Shaping a nanobody against a DUF1257 protein

How does a binder grip a greasy patch with charged edges? On the DUF1257 domain-containing protein from Archaeoglobus fulgidus, the site combines a largely hydrophobic helix face, an exposed strand and a basic N-terminal stretch. A nanobody must cover the nonpolar surface while finding partners for the polar groups it buries.

Target sequence: MRTRIKNPNREIARLAFEKLVEKYNAKKTSEVVDFFGKRVRVDFGMALKNGTLGIIISDEIEFVGDRFILGNIFEEAQREFGKYYVSIAVMESLRAMGYRVSGKELEGGILIEANR

Starting nanobody: QVQLQESGGGLEQAGDSLRLSCAASGLTDSNYLLGWFRQAPGKEREFVAYIDISSGTLYYTNSVKGRFTISRDNAKNTVYLQMNSLKPEDTAVYYCARVNLERLLDTGLKPDYWGQGTQVTVSS

A model of the two together, with the target as the first chain:
């Protein structure tokens, strides 16, 4: 699946995945089971009650997991990861511009506060 | 060719409201932020607000939090900045801007397209 993020920053992807782990109260893992039942080593992964999901990082971010087992969680996690990744990247960019930045996750979105 | 056209600027009194619009054309996908920067006389251009067109995530600078609201009309590729409780320090030229998210970390929040700007003046 093509992602909206090209040439991802690994540290930002790690932080975004940590947010995902927290959201689902999951356990971290380095290996997930894909749609074909094959064990796949991933850069960051998590074990849920009903399956596993992870990402492989290259010039894009690839999500790995069994969408039949995971159901709506597979697509939801992709959307949430994207939101976390972009918000963290935006915060880092604002910090590089000299802003003091904090973010709060709110119902329906993320609020970023920036001051100089 | 991406083009951004602002409208809605004007002269207001402190405490009043004003709504800016940014009509965007030439957009071929949704992998960008749209939003607003402003530049007061003698100052650097500063970030005001963005919306992530794909996710709907909103970003605000702290000085406008609670007073300004960014929103989008999905049908018209138009982004709005609702400015309430205006203060004299909000006086600036307001620019609509686009940030390409594919290269966000390479270029930071440096927009790849700008509008011409619309003047907002707030008197006390």

Residues are numbered sequentially along each chain, without an antibody numbering scheme. All structures and binding changes here are computed, and none has been checked by experiment. Each candidate is built on the running best and compared with it.

What happens with L33F in CDR1 and E102D in CDR3 together? The binder's Leu33 grazes the target's Val90, and its Glu102 rests against the target's Lys6. The candidate ranks worse. It yields no reliable bound structure, so the added bulk and the shortened acid cannot be judged separately.

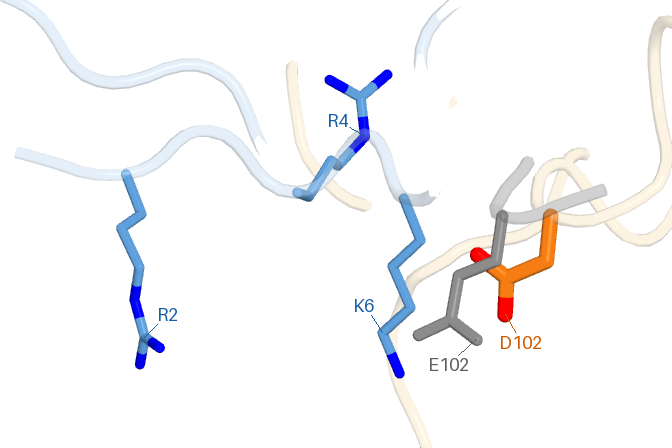
E102D near the target's Arg2, Arg4 and Lys6, with the old side chain gray, the new one orange and target residues blue. Dashes in these pictures mark polar contacts in a single prediction; some don't hold up in repeat predictions, and the text doesn't count them.

What about S55R in CDR2, where serine only brushes the target's Arg4? Predicted binding is stronger, and this becomes the running best. Arg55 lies against the target's Lys83 and Val86, although the binder's Asn31 stops packing against Arg4 and its Asp52 loses a salt bridge to that residue. Arginine's long stem probably supplies helix contact beyond serine's reach.

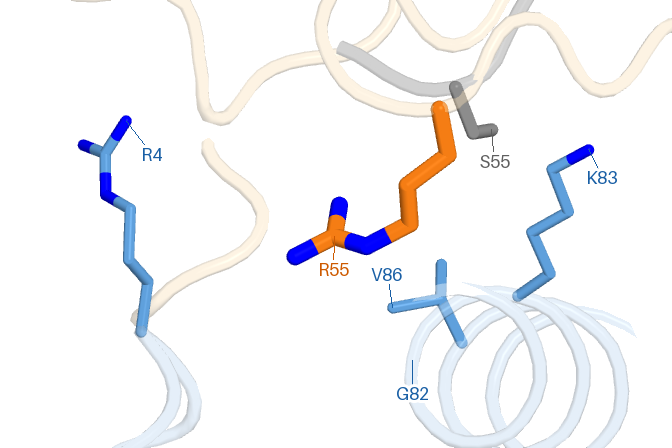
S55R with the target's Arg4, Gly82, Lys83 and Val86.

How does Y59S fare, given that this CDR2 tyrosine covers the target's Ser87, Val90 and Ile112? It scores below the running best. Serine retains only Ile112, and amid other shifts the binder's Leu109 leaves Val90. A small polar group likely covers this nonpolar patch poorly.

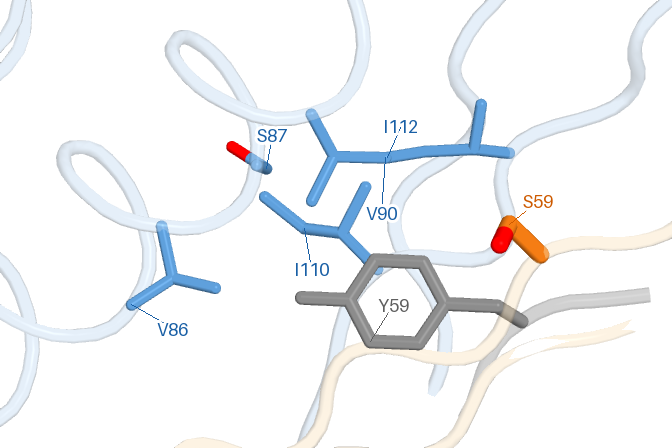
Y59S with the target's Val86, Ser87, Val90, Ile110 and Ile112.

And Y59W at the same patch, paired with D29E in CDR1, where aspartate has no lasting target contact? The pair ranks far worse, and no dependable complex emerges. Tryptophan may crowd the space between helix and strand, but the two swaps are not separated.

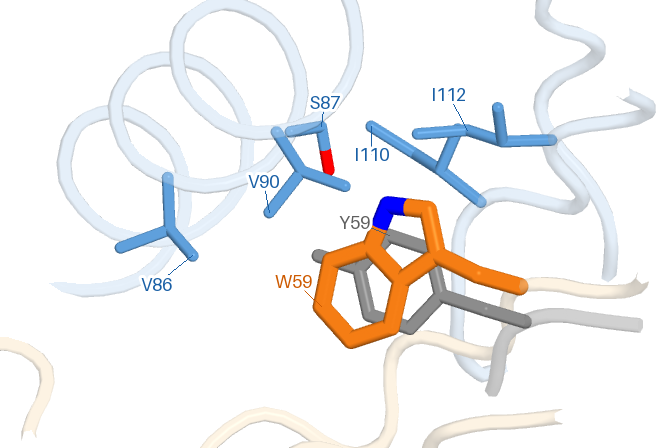
Y59W with the target's Val86, Ser87, Val90, Ile110 and Ile112.

What does R103T do at a CDR3 position with no persistent hold on the target? The ranking is essentially unchanged, and the swap is not kept. Threonine also stays clear, which may explain the indifference, though the binder's Tyr60 gains a backbone hydrogen bond with the target's Ile110.

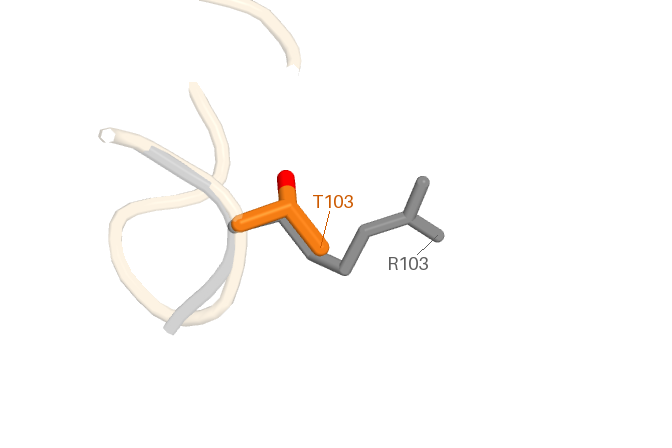
R103T, with no target residue near enough to be drawn.

How about Y59F, which removes the hydroxyl from the ring lying over the target's Ser87, Val90 and Ile112? This candidate is predicted to bind worse. Phenylalanine touches the same residues, so the contacts do not explain the decline.

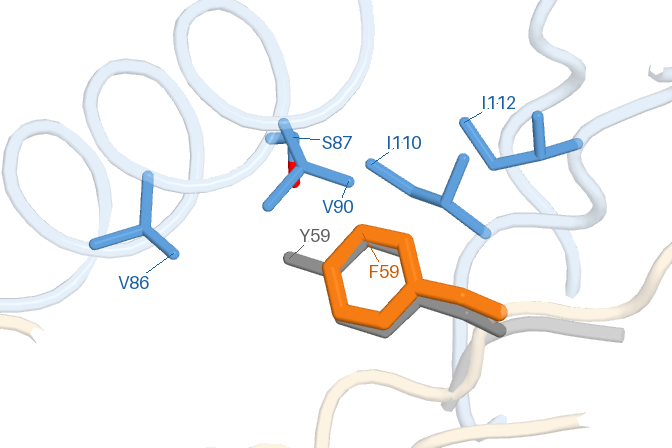
Y59F with the target's Val86, Ser87, Val90, Ile110 and Ile112.

What follows from R55L, replacing the arginine that leans on the target's Lys83 and Val86? Predicted binding is far weaker. Leucine meets the target's Arg4, Gly82 and Lys83, and the binder's Asn31 and Asp52 re-engage Arg4. However, both position 55 and the binder's Leu101 lose Val86, suggesting that contact with this helix residue is worth more than the recovered bonds.

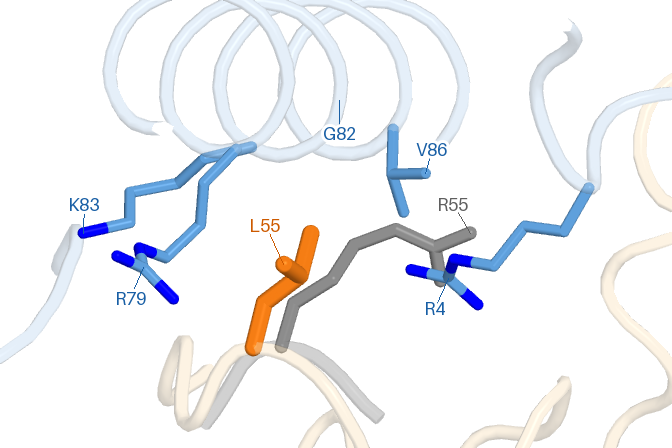
R55L with the target's Arg4, Arg79, Gly82, Lys83 and Val86.

Where does L58K land, given that this CDR2 leucine hydrogen-bonds backbone to backbone with the target's Ile110? It scores about level, and leucine stays. Lysine preserves the bond and adds contact with the target's Gly108. Main-chain pairing plausibly accommodates either side chain.

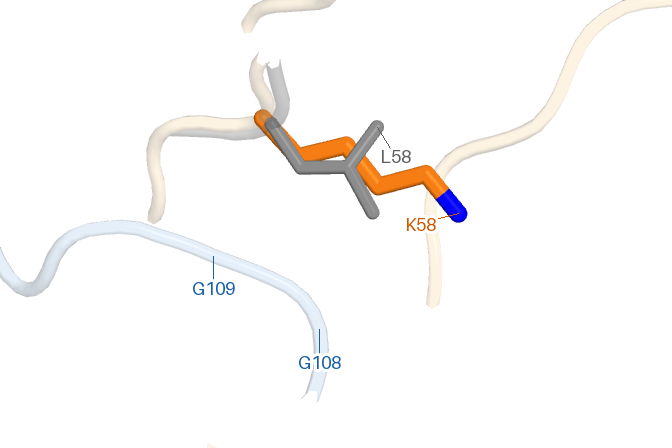
L58K with the target's Gly108 and Gly109.

What of D52N in CDR2, whose aspartate now only skims the target's Val86? It ranks far worse, with no trustworthy bound arrangement. Since asparagine is similar in size, the negative charge may matter, perhaps by supporting the loop or offsetting nearby positive charges. The slight direct contact does not account for the result.

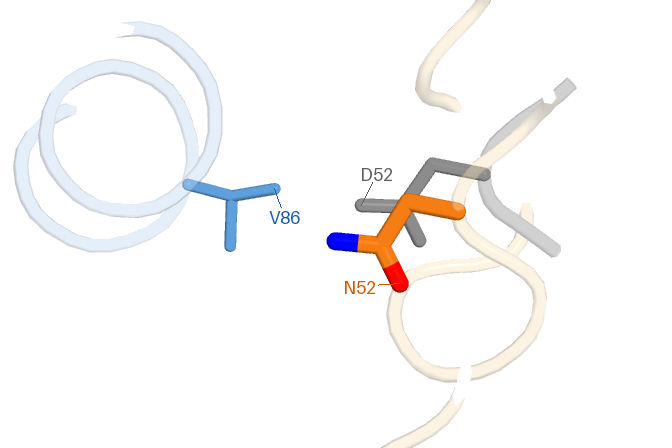
D52N with the target's Val86.

How does N31Y play out in CDR1, where asparagine makes glancing contact with the target's Arg4? The candidate scores below the running best. Tyrosine hydrogen-bonds to the backbone of Arg4 and presses against Arg4 and Ile5. These additions leave the decline unexplained, a reminder that more contact need not mean stronger predicted binding.

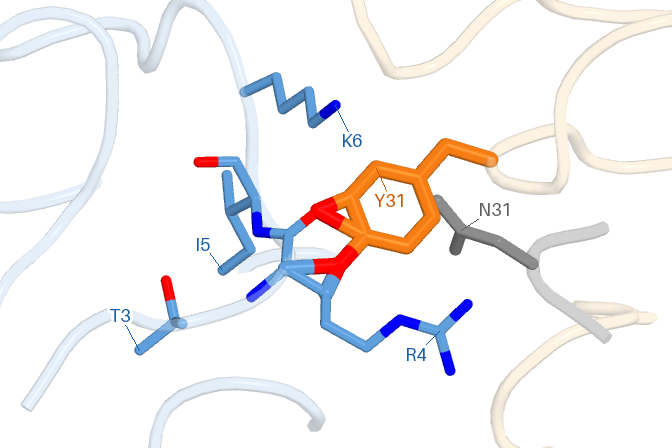
N31Y with the target's Thr3, Arg4, Ile5 and Lys6.

What if D52F puts a ring in place of the aspartate at the fringe of the target's Val86? The design is predicted to bind far worse, and its placement is uncertain. Phenylalanine and asparagine differ greatly, yet both remove the charge, which supports a role for the carboxylate.

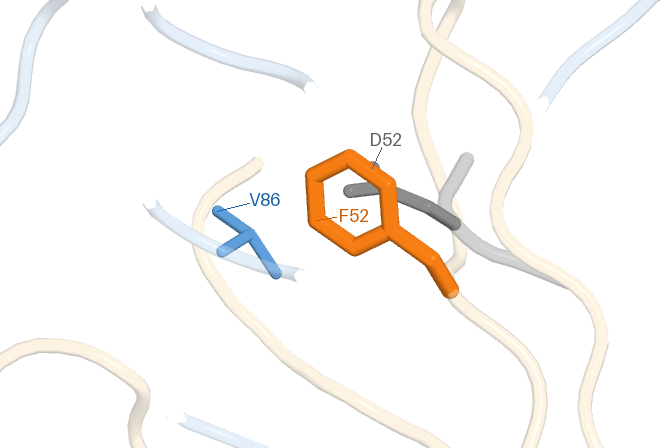
D52F with the target's Val86.

What comes of combining T57N in CDR2 with L101I in CDR3? Threonine sits against the target's Ile110, and leucine against its Val86. The pair scores above the running best and replaces it. Asn57 keeps the Ile110 contact and hydrogen-bonds to the backbones of the target's Lys83 and Ile110, while Ile101 stays on Val86. The binder's Leu104 also gains a backbone hydrogen bond to the target's Ser93. An amide linking helix and strand is an appealing explanation, but neither swap is tested alone.

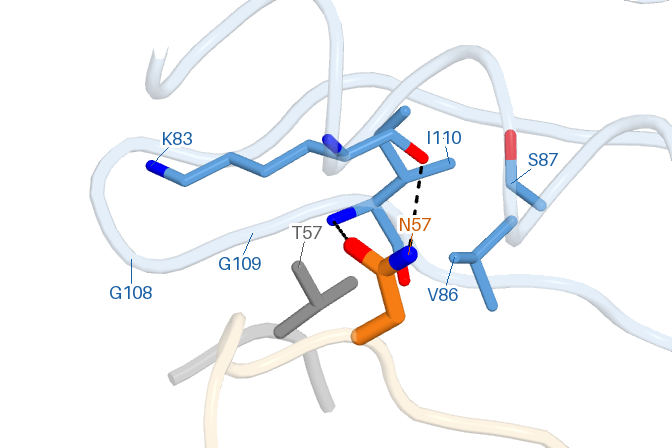
T57N with the target's Lys83, Val86, Ser87, Gly108, Gly109 and Ile110.

Now what about N57T with L58K? Asn57 forms that link, and Leu58 here pairs with the backbones of the target's Ile110 and Ile112. Predicted binding is much weaker. Threonine still touches Ile110 but lacks the hydrogen bonds. Lysine contacts the target's Gly108 and keeps the Ile110 bond while losing the one to Ile112, and the binder's Tyr60 loses its backbone bond with the target's Ala114. Because L58K was neutral earlier, losing the amide is the likelier cause, although lysine could behave differently in this setting.

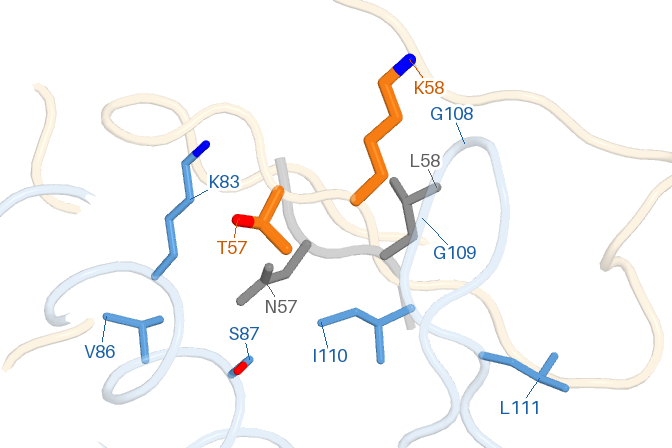
N57T and L58K with the target's Lys83, Val86, Ser87, Gly108, Gly109, Ile110 and Leu111.

How does Y59V do, with tyrosine now resting on the target's Val90 and Ile112? It ranks better and becomes the running best. Valine holds both contacts. Elsewhere, the binder's Glu102 gains a hydrogen bond and packing with the target's Asn7, while its Leu109 leaves Val90. A compact hydrophobe may cover the patch better than serine and fit more easily than a ring, though the other swaps here were made before positions 57 and 101 changed.

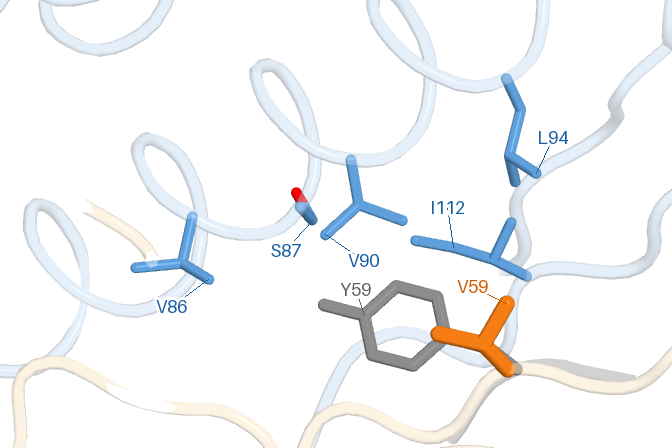
Y59V with the target's Val86, Ser87, Val90, Leu94 and Ile112.

What is the effect of D29E together with R55I? Asp29 now forms a salt bridge with the target's Lys6, while Arg55 hydrogen-bonds to the target's Thr3 and lies along Gly82, Lys83 and Val86. The candidate scores far below the running best. Glu29 finds no stable partner, Ile55 retains only Gly82 and Lys83, and the binder's Glu102 releases Asn7. Losing Val86 echoes R55L, but the broken salt bridge could contribute too.

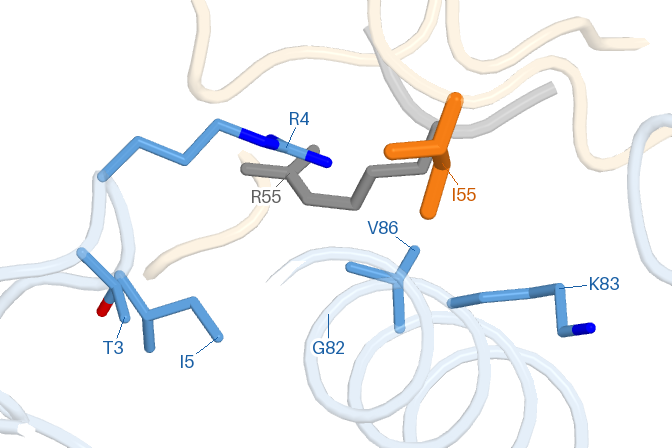
R55I with the target's Thr3, Arg4, Ile5, Gly82, Lys83 and Val86.

And S30Q in CDR1, where serine hydrogen-bonds to the target's Thr3? Predicted binding is about the same, and serine stays. Glutamine makes no lasting contact, suggesting that this peripheral bond contributes little.

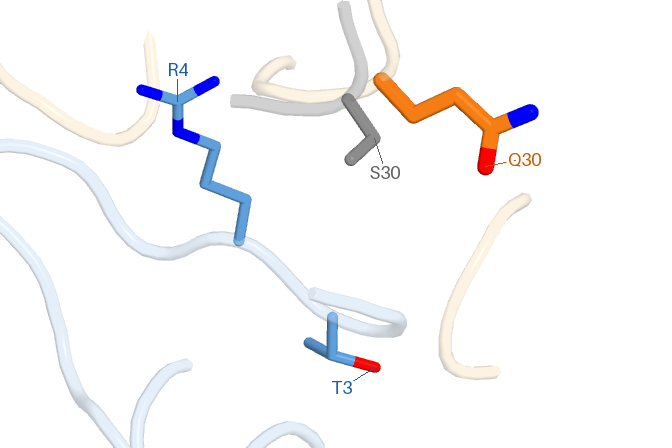
S30Q with the target's Thr3 and Arg4.

The best design overall carries S55R, T57N, Y59V and L101I. It ranks far better than the start, and its interface is modelled with confidence.

Final nanobody: QVQLQESGGGLEQAGDSLRLSCAASGLTDSNYLLGWFRQAPGKEREFVAYIDISRGNLVYTNSVKGRFTISRDNAKNTVYLQMNSLKPEDTAVYYCARVNIERLLDTGLKPDYWGQGTQVTVSS

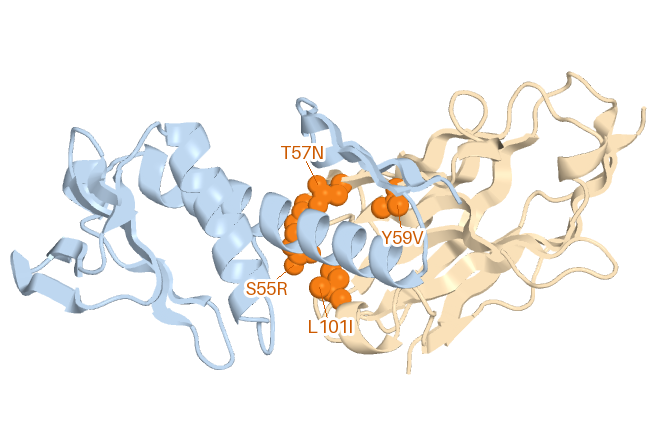
The final complex, with the target pale blue, the binder pale orange and side chains that differ from the start as orange spheres.

So what does this target want? The predictions favor an interface centered on CDR2: a long arginine at 55 reaching the target's Lys83 and Val86, an asparagine at 57 apparently linking helix and strand, and a compact valine at 59 over the target's Val90 and Ile112. The backbones of binder residues 58, 60 and 62 pair with the target's strand. In CDR3, the aliphatic Ile101, Leu104, Leu105 and Leu109 cover the helical surface, while the binder's Asp29 and Glu102 meet the target's Lys6, though these roles are not individually tested.

The predictions also favor keeping the binder's Asp52, despite its scant contact. They weigh against neutral replacements there, branched hydrophobes at 55, serine or phenylalanine at 59, and tyrosine at 31. Binder positions 30 and 103 appear more forgiving.